The target is kynurenine formamidase (BNA7) from Scheffersomyces stipitis.

Target sequence: MSEKIVFYGKEQLQRIRIFNYSESNDKTLIVLHGGGWRDPRNSYNDFEDMANYILEEKKATNINIIGIDYRLSPFIKHPVHLIDVLTAFRYILENYKTGQLSIVGHSVGATLLLEILNYVEIIQTGLEQLETSEPSIEELQTLFDFISKNLTFKTMYFLDGIYDVRALLEEYPSYDFFVKSAFVSTVAIEEASQLSWKQHNEAFKIAVDKYEILHSLEDELLSLNQPKLFAKYLQDRKIECSFRTGNWGEHEQVYRSQAVSEHVLQNM

Starting nanobody, numbered sequentially along the chain: EVQLVESGGGLVQPGGSLRLSCAASGFTFDEYYMTWVRQAPGKGLEWVAVINQDGEKWDYVDSVKGRFTISRDNAKKSLYLQMNSLRAEDTAVYYCARFGSWREKTVFDYRGQGTLVTVSS

The predicted pose of the binder on its target:
């Protein structure tokens, strides 16, 4: 596996890791870390064990693996994490022949995957809540035009995710502290949550062939309530999804599970 | 074992200055964002300031902006808070903390007794 790091922006965390790449590979797996929008111990390296399993143990020969880092709170706020992720995708698609894309999002990484499905409204509404003028309206429109034309996924894997922040805070009021570090206000939290679910009867902004929800039964931070809410949301939209559970370790161990890595590999 | 030991508090008059220090041990100091929090008499914990791993990014609660400066020395595993133009409302016990992650289930991971700052005539 490679240690290659490439920057898609000016900030240290606006970077990707190329675990491997060949333009002859017809599939690319993107890995997207969590960490509550704020934990600097979480990075694209969370997925080293998954990459090692796929590339070195199973010796898969047609798959690229690329990890995305993004800027963290409290120094930036929603929707800047999502803007970074989309900017990373533009960079990847402009500079690499990826073939068919799939993506794994862990925890907040899964939150960001859900947000991608309605990114235009989420970013526009989130930026109205911020004092910043970056990105400009023109830069944002250029990014949106690129993403709408070029970004599709075969499979999205949602791993021990957060999908409904309001429901999360109802179940775990003490989680308020990290949620508030990522959002400028309670109104911003509620709007982001509502907009993620607003597209009940409309097509998502991004085409996705398969939805895979995975949740470790040993996760000490998140109950099954979150993935059940997301599975019901997809069912209400008549979108077929796979929902799987297993004994895959605690919250920060699940993405290191061989069983999870095997499932991802088999369903790409 | 994670240890955070605060020092440098004391009694000062309004307008005075103090420099707080925090000695860290038992963890990889430069992997963490570090923070100062305070607890005024009869109040809850209030976040004061945060600094990232290499000291290049920082932020403050509005009430102390322009008066307080957070810094760190990774070689000495130390965190600092320079407090200038002190006001009576800055009176509190000040704690050095790791900027909490939800996996520790706390906003601020403080371990010491804190250091008392009293601003009074």
């Amino acid at each position: 596996m490679s240690e290659k790091i490439v920057f898609y922006g000016k900030e240290q965390l606006q970077r990707i890791r190329i675990f491997n790449y060949s333009e002859s590979n017809d599939k690319t797996l993107i890995v997207l870390h969590g960490g509550g929008w704020r934990d600097p111990r979480n990075s694209y390296n969370d997925f080293e064990d998954m990459a090692n399993y796929i590339l070195e143990e199973k010796k898969a020969t047609n798959i690229n693996i690329i990890g995305i880092d993004y800027r963290l709170s409290p120094f930036i706020k929603h929707p800047v994490h999502l803007i970074d992720v989309l900017t990373a995708f533009r960079y990847i698609l402009e500079n690499y022949k990826t073939g068919q894309l799939s993506i794994v999002g862990h925890s907040v990484g899964a939150t960001l995957l859900l947000e991608i499905l309605n990114y235009v409204e989420i970013i526009q509404t989130g930026l109205e809540q911020l004092e910043t003028s970056e990105p400009s309206i023109e830069e944002l429109q250029t990014l949106f035009d690129f993403i709408s034309k070029n970004l599709t996924f075969k499979t999205m894997y949602f791993l021990d995710g957060i999908y409904d922040v309001r429901a999360l805070l109802e179940e775990y009021p003490s989680y308020d502290f990290f949620v508030k570090s990522a959002f400028v206000s309670t109104v911003a939290i509620e709007e982001a949550s509502q907009l993620s679910w607003k597209q009940h009867n409309e097509a998502f902004k991004i085409a996705v062939d398969k939805y895979e929800i995975l949740h470790s039964l040993e996760d000490e931070l998140l109950s099954l309530n979150q993935p059940k809410l997301f599975a019901k949301y997809l069912q209400d939209r008549k979108i077929e999804c796979s929902f799987r559970t297993g004994n895959w370790g605690e919250h920060e161990q699940v993405y290191r599970s061989q069983a999870v890595s095997e499932h991802v590999l088999q369903n790409m | 074992e994670v240890q955070l030991v605060e020092s440098g508090g004391g009694l000062v008059q309004p307008g005075g200055s103090l420099r707080l220090s925090c000695a860290a041990s038992g963890f990889t100091f430069d992997e963490y964002y570090m923070t100062w929090v305070r607890q005024a008499p009869g109040k809850g914990l209030e976040w004061v300031a945060v600094i990232n791993q290499d000291g290049e990014k920082w932020d403050y609660v509005d009430s102390v902006k322009g008066r307080f400066t957070i810094s760190r020395d990774n070689a000495k595993k130390s965190l600092y808070l320079q407090m200038n133009s002190l006001r009576a409302e800055d009176t509190a016990v000040y704690y050095c903390a790791r900027f909490g992650s939800w996996r520790e289930k706390t906003v601020f991971d403080y371990r010491g007794q804190g250091t008392l700052v009293t601003v009074s005539s």

All structures and outcomes here are computed, and none has been measured.

## Mutant 1: W58N

What happens when W58N replaces a bulky tryptophan in the binder's CDR2 with a small polar residue?

Prediction: The mutation is computed to be neutral, and the starting design remains the running best. Either side chain only grazes target F75, so the tryptophan appears to offer little direct contact to lose. Neighboring binder D59 gains packing against F75, without evident benefit.

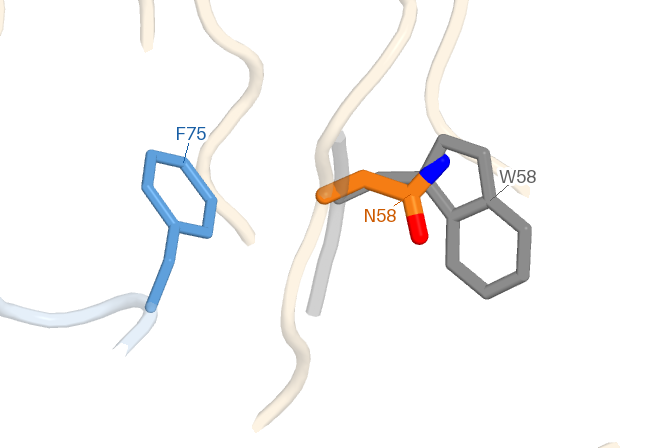
W58N beside target F75, with the old side chain in gray, the new one in orange and the target in blue. These views use one predicted model apiece and draw its polar contacts as dashes; the discussion ignores those that don't recur across predictions.

## Mutant 2: Y32D

How does a negative charge fare in CDR1, introduced by Y32D?

Prediction: It comes out level with the running best and is not kept. Binder Y32 lies against target R41 and hydrogen-bonds to it, whereas D32 forms a salt bridge with it. One way of engaging the arginine may simply substitute for the other, although contacts also shift elsewhere, with binder S101 letting go of target D39.

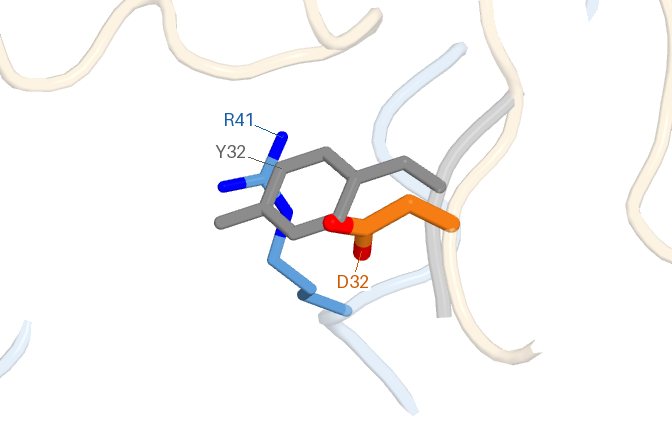
Y32D shown with target R41.

## Mutant 3: W58T

What does threonine do at CDR2 position 58, in W58T?

Prediction: W58T is computed to be favorable and becomes the running best. Like tryptophan, threonine hardly reaches target F75, so the contacts do not explain the gain. Since asparagine makes no difference here, small size alone is an unlikely cause; a β-branched residue may suit the local backbone better.

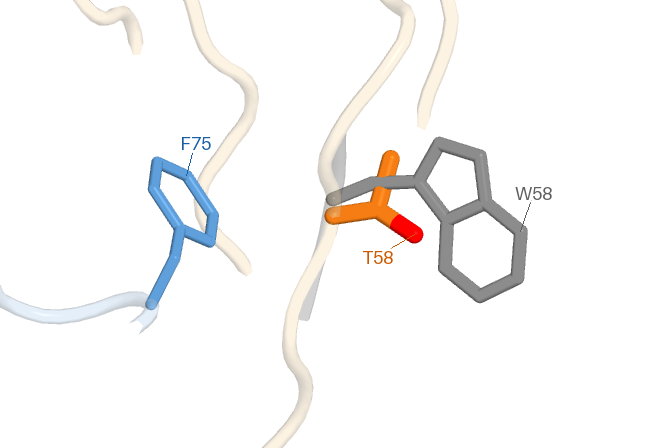
W58T shown with target F75.

## Mutant 4: V107F

Does it matter if V107F puts an aromatic ring in place of a CDR3 valine?

Prediction: The change is predicted to be neutral, so valine stays. Both residues rest against target F177. Binder V50 and D59 pick up contact with target P74 while binder F99 loses it, and binder R98 comes near the like-charged target R41. These shifts may roughly cancel.

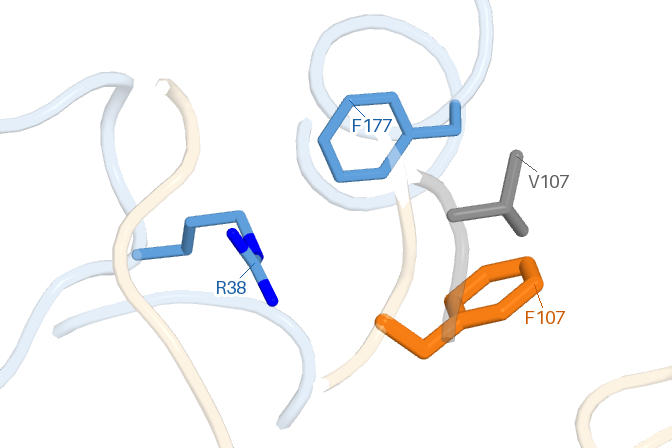
V107F shown with target R38 and F177.

## Mutant 5: T58V

What follows when T58V exchanges the hydroxyl of the CDR2 threonine for a methyl group?

Prediction: This is expected neither to help nor to hurt, and T58 is retained. Valine has the same marginal contact with target F75. The tie fits the idea that a branched shape matters more here than a hydroxyl.

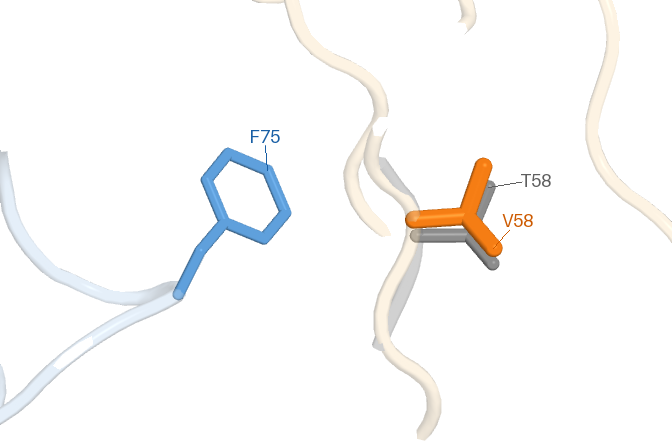
T58V shown with target F75.

## Mutant 6: V107W

How does the binder respond to tryptophan at CDR3 position 107, through V107W?

Prediction: This mutant comes out far ahead in the prediction and is the new running best. W107 packs against target F177, as valine does. Binder V50 and D59 gain contact with target P74, and binder F99 trades P74 for target P40.

The broad indole may cover F177 more fully than valine or phenylalanine can. That is an inference, since V107F produces many of the same contact changes without the benefit.

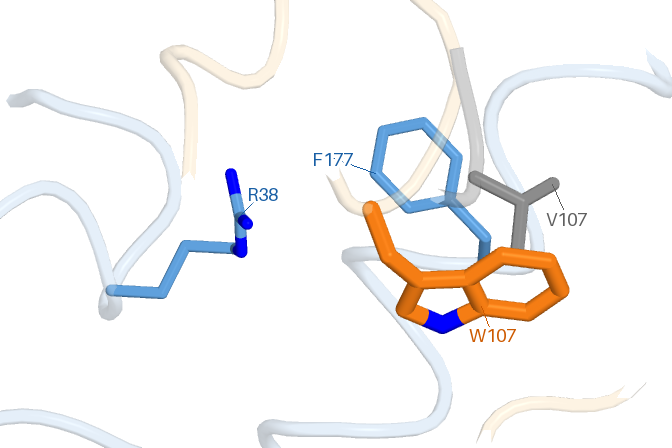
V107W shown with target R38 and F177.

## Mutant 7: Y33K

What is the effect of Y33K, which turns a CDR1 tyrosine into lysine?

Prediction: Y33K is predicted to be strongly deleterious and is dropped. The tyrosine lies against target P40 and F75, but lysine keeps only F75. Binder K57 also loses its salt bridge to target E11, though binder D59 gains one to target K77. A flat ring probably suits these nonpolar loop residues better than a flexible, charged chain.

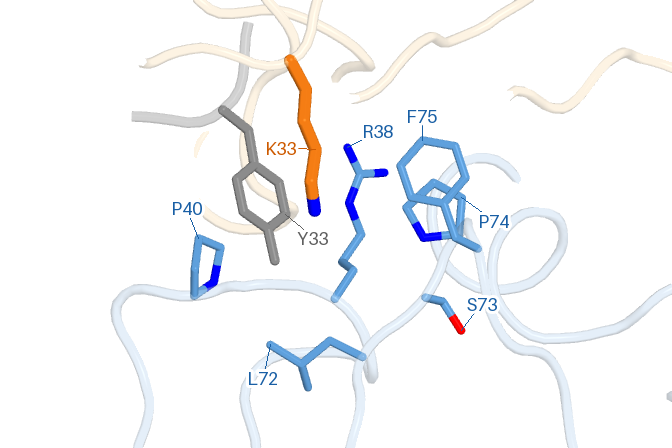
Y33K among target residues including P40, P74 and F75.

## Mutant 8: W102Y and K105Q

What comes of pairing W102Y with K105Q in CDR3?

Prediction: The pair is expected to hurt considerably, leaving the running best unchanged. Binder W102 sits among target G35, G36, Y175, F178, L221 and H251. Tyrosine adds hydrogen bonds to target H251 and E252 but loses the Y175 contact and a backbone hydrogen bond to target D39. Binder Q105 keeps the lysine's contact with Y175 and adds a hydrogen bond to target S174.

CDR2 also loses some packing against target P74 and F75. The new hydrogen bonds apparently fail to repay the losses, but neither mutation can be blamed alone.

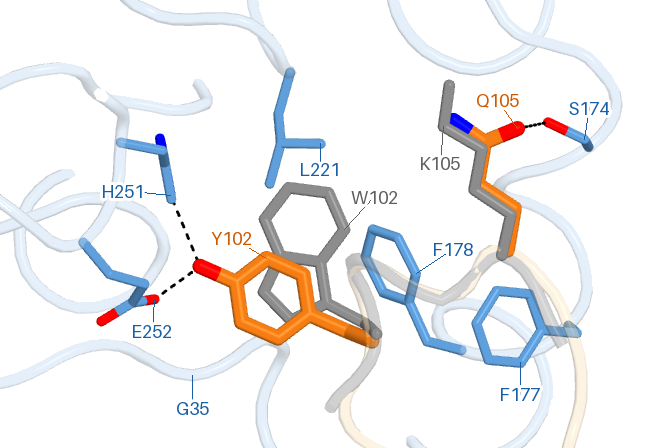
W102Y and K105Q among target residues including S174, F178, H251 and E252.

## Mutant 9: F99M and T106M

How do two methionines, F99M and T106M, affect CDR3?

Prediction: Together they are computed to be highly unfavorable, and neither is carried forward. Binder F99 contacts target R38 and P40, while M99 reaches only R38. Position 106 stays peripheral, with methionine just brushing target R38 and F177. Binder V50 and D59 lose target P74 as well. Removing the ring at 99 is a plausible cause, though its effect is not separated from that of T106M.

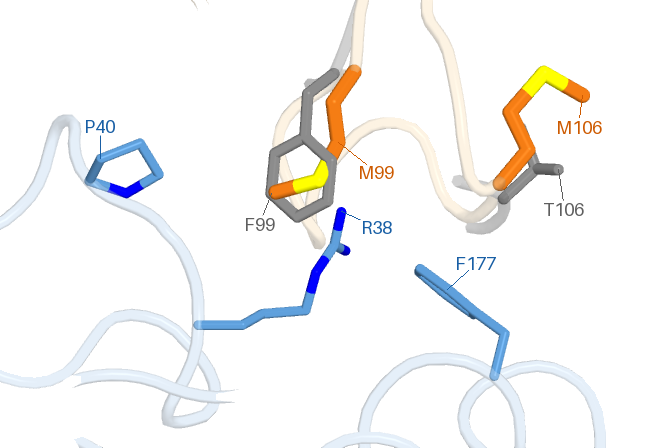
F99M and T106M shown with target R38, P40 and F177.

## Mutant 10: K57Y and F99Y

What about two tyrosines, from K57Y in CDR2 and F99Y in CDR3?

Prediction: The combination is predicted to be neutral and is not adopted. At binder position 57, a hydrogen bond replaces the salt bridge to target E11, and contact with target F75 persists. Binder Y99 keeps the packing against target R38 and P40 and adds hydrogen bonds to the side chain and backbone of R38. Any gain there may be offset by the lost salt bridge and by binder E56 now lying near the like-charged E11.

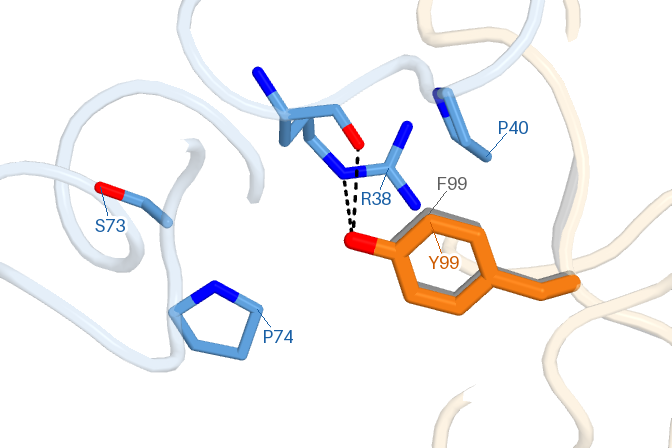
F99Y shown with target R38, P40, S73 and P74.

## Mutant 11: F99W and R103K

Where does the design stand after F99W and R103K, both in CDR3?

Prediction: The pair is predicted to be beneficial, and both mutations join the running best. Binder W99 keeps target R38 and P40, extends to target P74 and hydrogen-bonds to the R38 backbone. Binder K103 leans on target L221, as the arginine does. Elsewhere, binder W102 gains target L222, and the backbone of binder W107 forms a hydrogen bond to R38.

The contacts point toward the indole, which combines a wide face with a hydrogen-bond donor, but a contribution from R103K cannot be excluded.

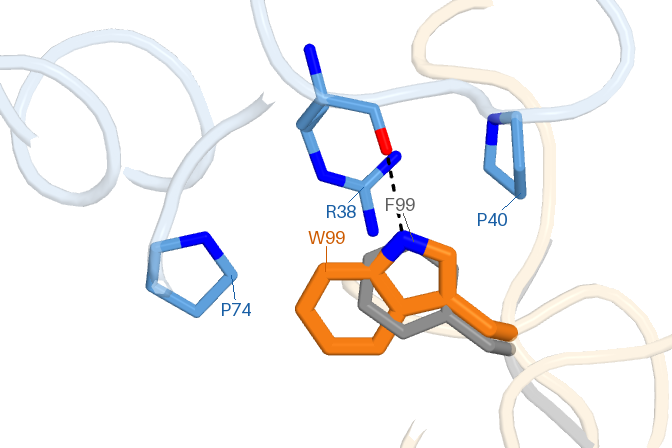
F99W shown with target R38, P40 and P74.

## Mutant 12: S101K and W107V

What if CDR3 takes S101K while W107V restores the original valine?

Prediction: The computed result is a tie, so S101 and W107 remain. Binder S101 scarcely meets the target, whereas K101 lies along target D39 and R41 and forms a salt bridge with target E252. Binder V107 preserves both the contact with target F177 and the backbone hydrogen bond to target R38.

Given the large effect of V107W earlier, the lysine may be compensating for the lost indole. Alternatively, W107 may matter less once W99 and K103 are present.

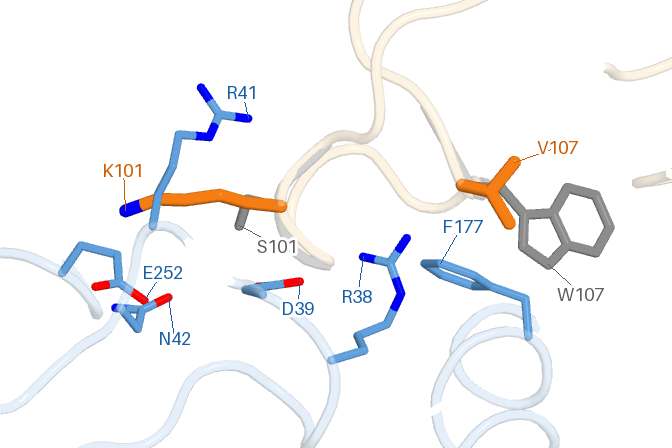
S101K and W107V among target residues including D39, R41, F177 and E252.

## Mutant 13: Y33K

How does Y33K in CDR1 behave now that the binder carries W99 and K103?

Prediction: It comes out far behind in the prediction and is discarded. Lysine again holds target F75 but loses target P40. Binder W99 also gives up P40 and its hydrogen bond to the target R38 backbone, suggesting that Y33 helps support the packing of CDR3. New salt bridges from binder D59 to target K77 and from binder K103 to target D39 do not rescue it.

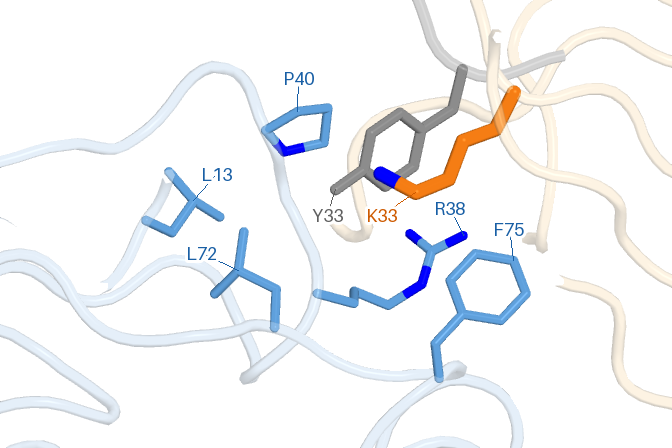
Y33K shown with target L13, R38, P40, L72 and F75.

## Mutant 14: S101K and W102L

What results when S101K is combined with its CDR3 neighbor W102L?

Prediction: Little change is expected, and the running best stands. Binder L102 keeps target G35, G36 and F178 but no longer reaches target Y175, L221, L222 or H251. Binder K101 gains packing against target D39 and R41, this time without a salt bridge. Either the lysine offsets the smaller footprint, or leucine retains the contacts that matter most.

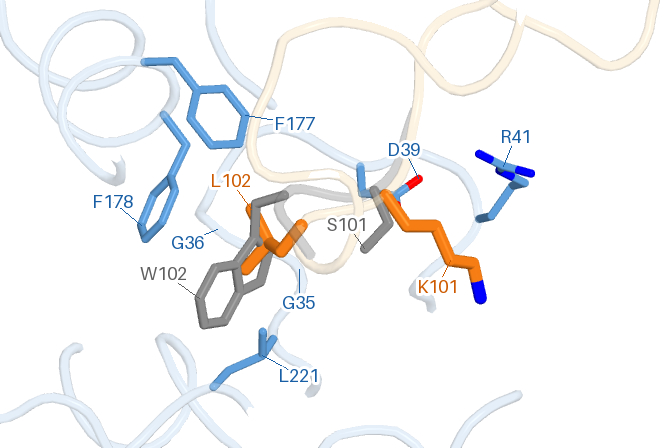
W102L and S101K among target residues including G35, G36, D39, R41 and F178.

## What does this target want from a binder?

The overall best is mutant 11, which carries W58T, F99W, R103K and V107W. It comes out far ahead of the starting design in the prediction, and its interface is modelled with confidence.

Final sequence: EVQLVESGGGLVQPGGSLRLSCAASGFTFDEYYMTWVRQAPGKGLEWVAVINQDGEKTDYVDSVKGRFTISRDNAKKSLYLQMNSLRAEDTAVYYCARWGSWKEKTWFDYRGQGTLVTVSS

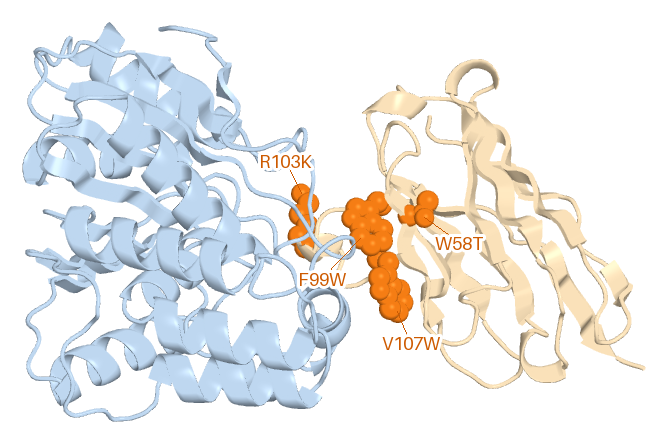
The final complex, with the target in pale blue, the binder in pale orange and the side chains that differ from the start as orange spheres.

The predictions favor aromatic side chains against the target loops bearing R38, P40, P74 and F75. Binder Y33 spans P40 and F75, and position 99 does well with a ring, tryptophan being present in the best design. Against the target's helical F177, tryptophan at binder position 107 gives the largest predicted gain from a single mutation, although valine is tolerated later alongside S101K.

Binder position 102 appears to want a hydrophobic side chain against target G35, G36 and F178: tryptophan reaches furthest, while leucine suffices in the company of K101. In CDR2, binder V50, N52, K57 and D59 surround target F75, K57 pairs with target E11, and the predictions lean toward a small β-branched residue at 58.

They disfavor lysine at binder position 33, as well as W102Y with K105Q and F99M with T106M. Each of those mutants gains hydrogen bonds or salt bridges while giving up packing around target P40 or P74, a trade the predictions suggest avoiding.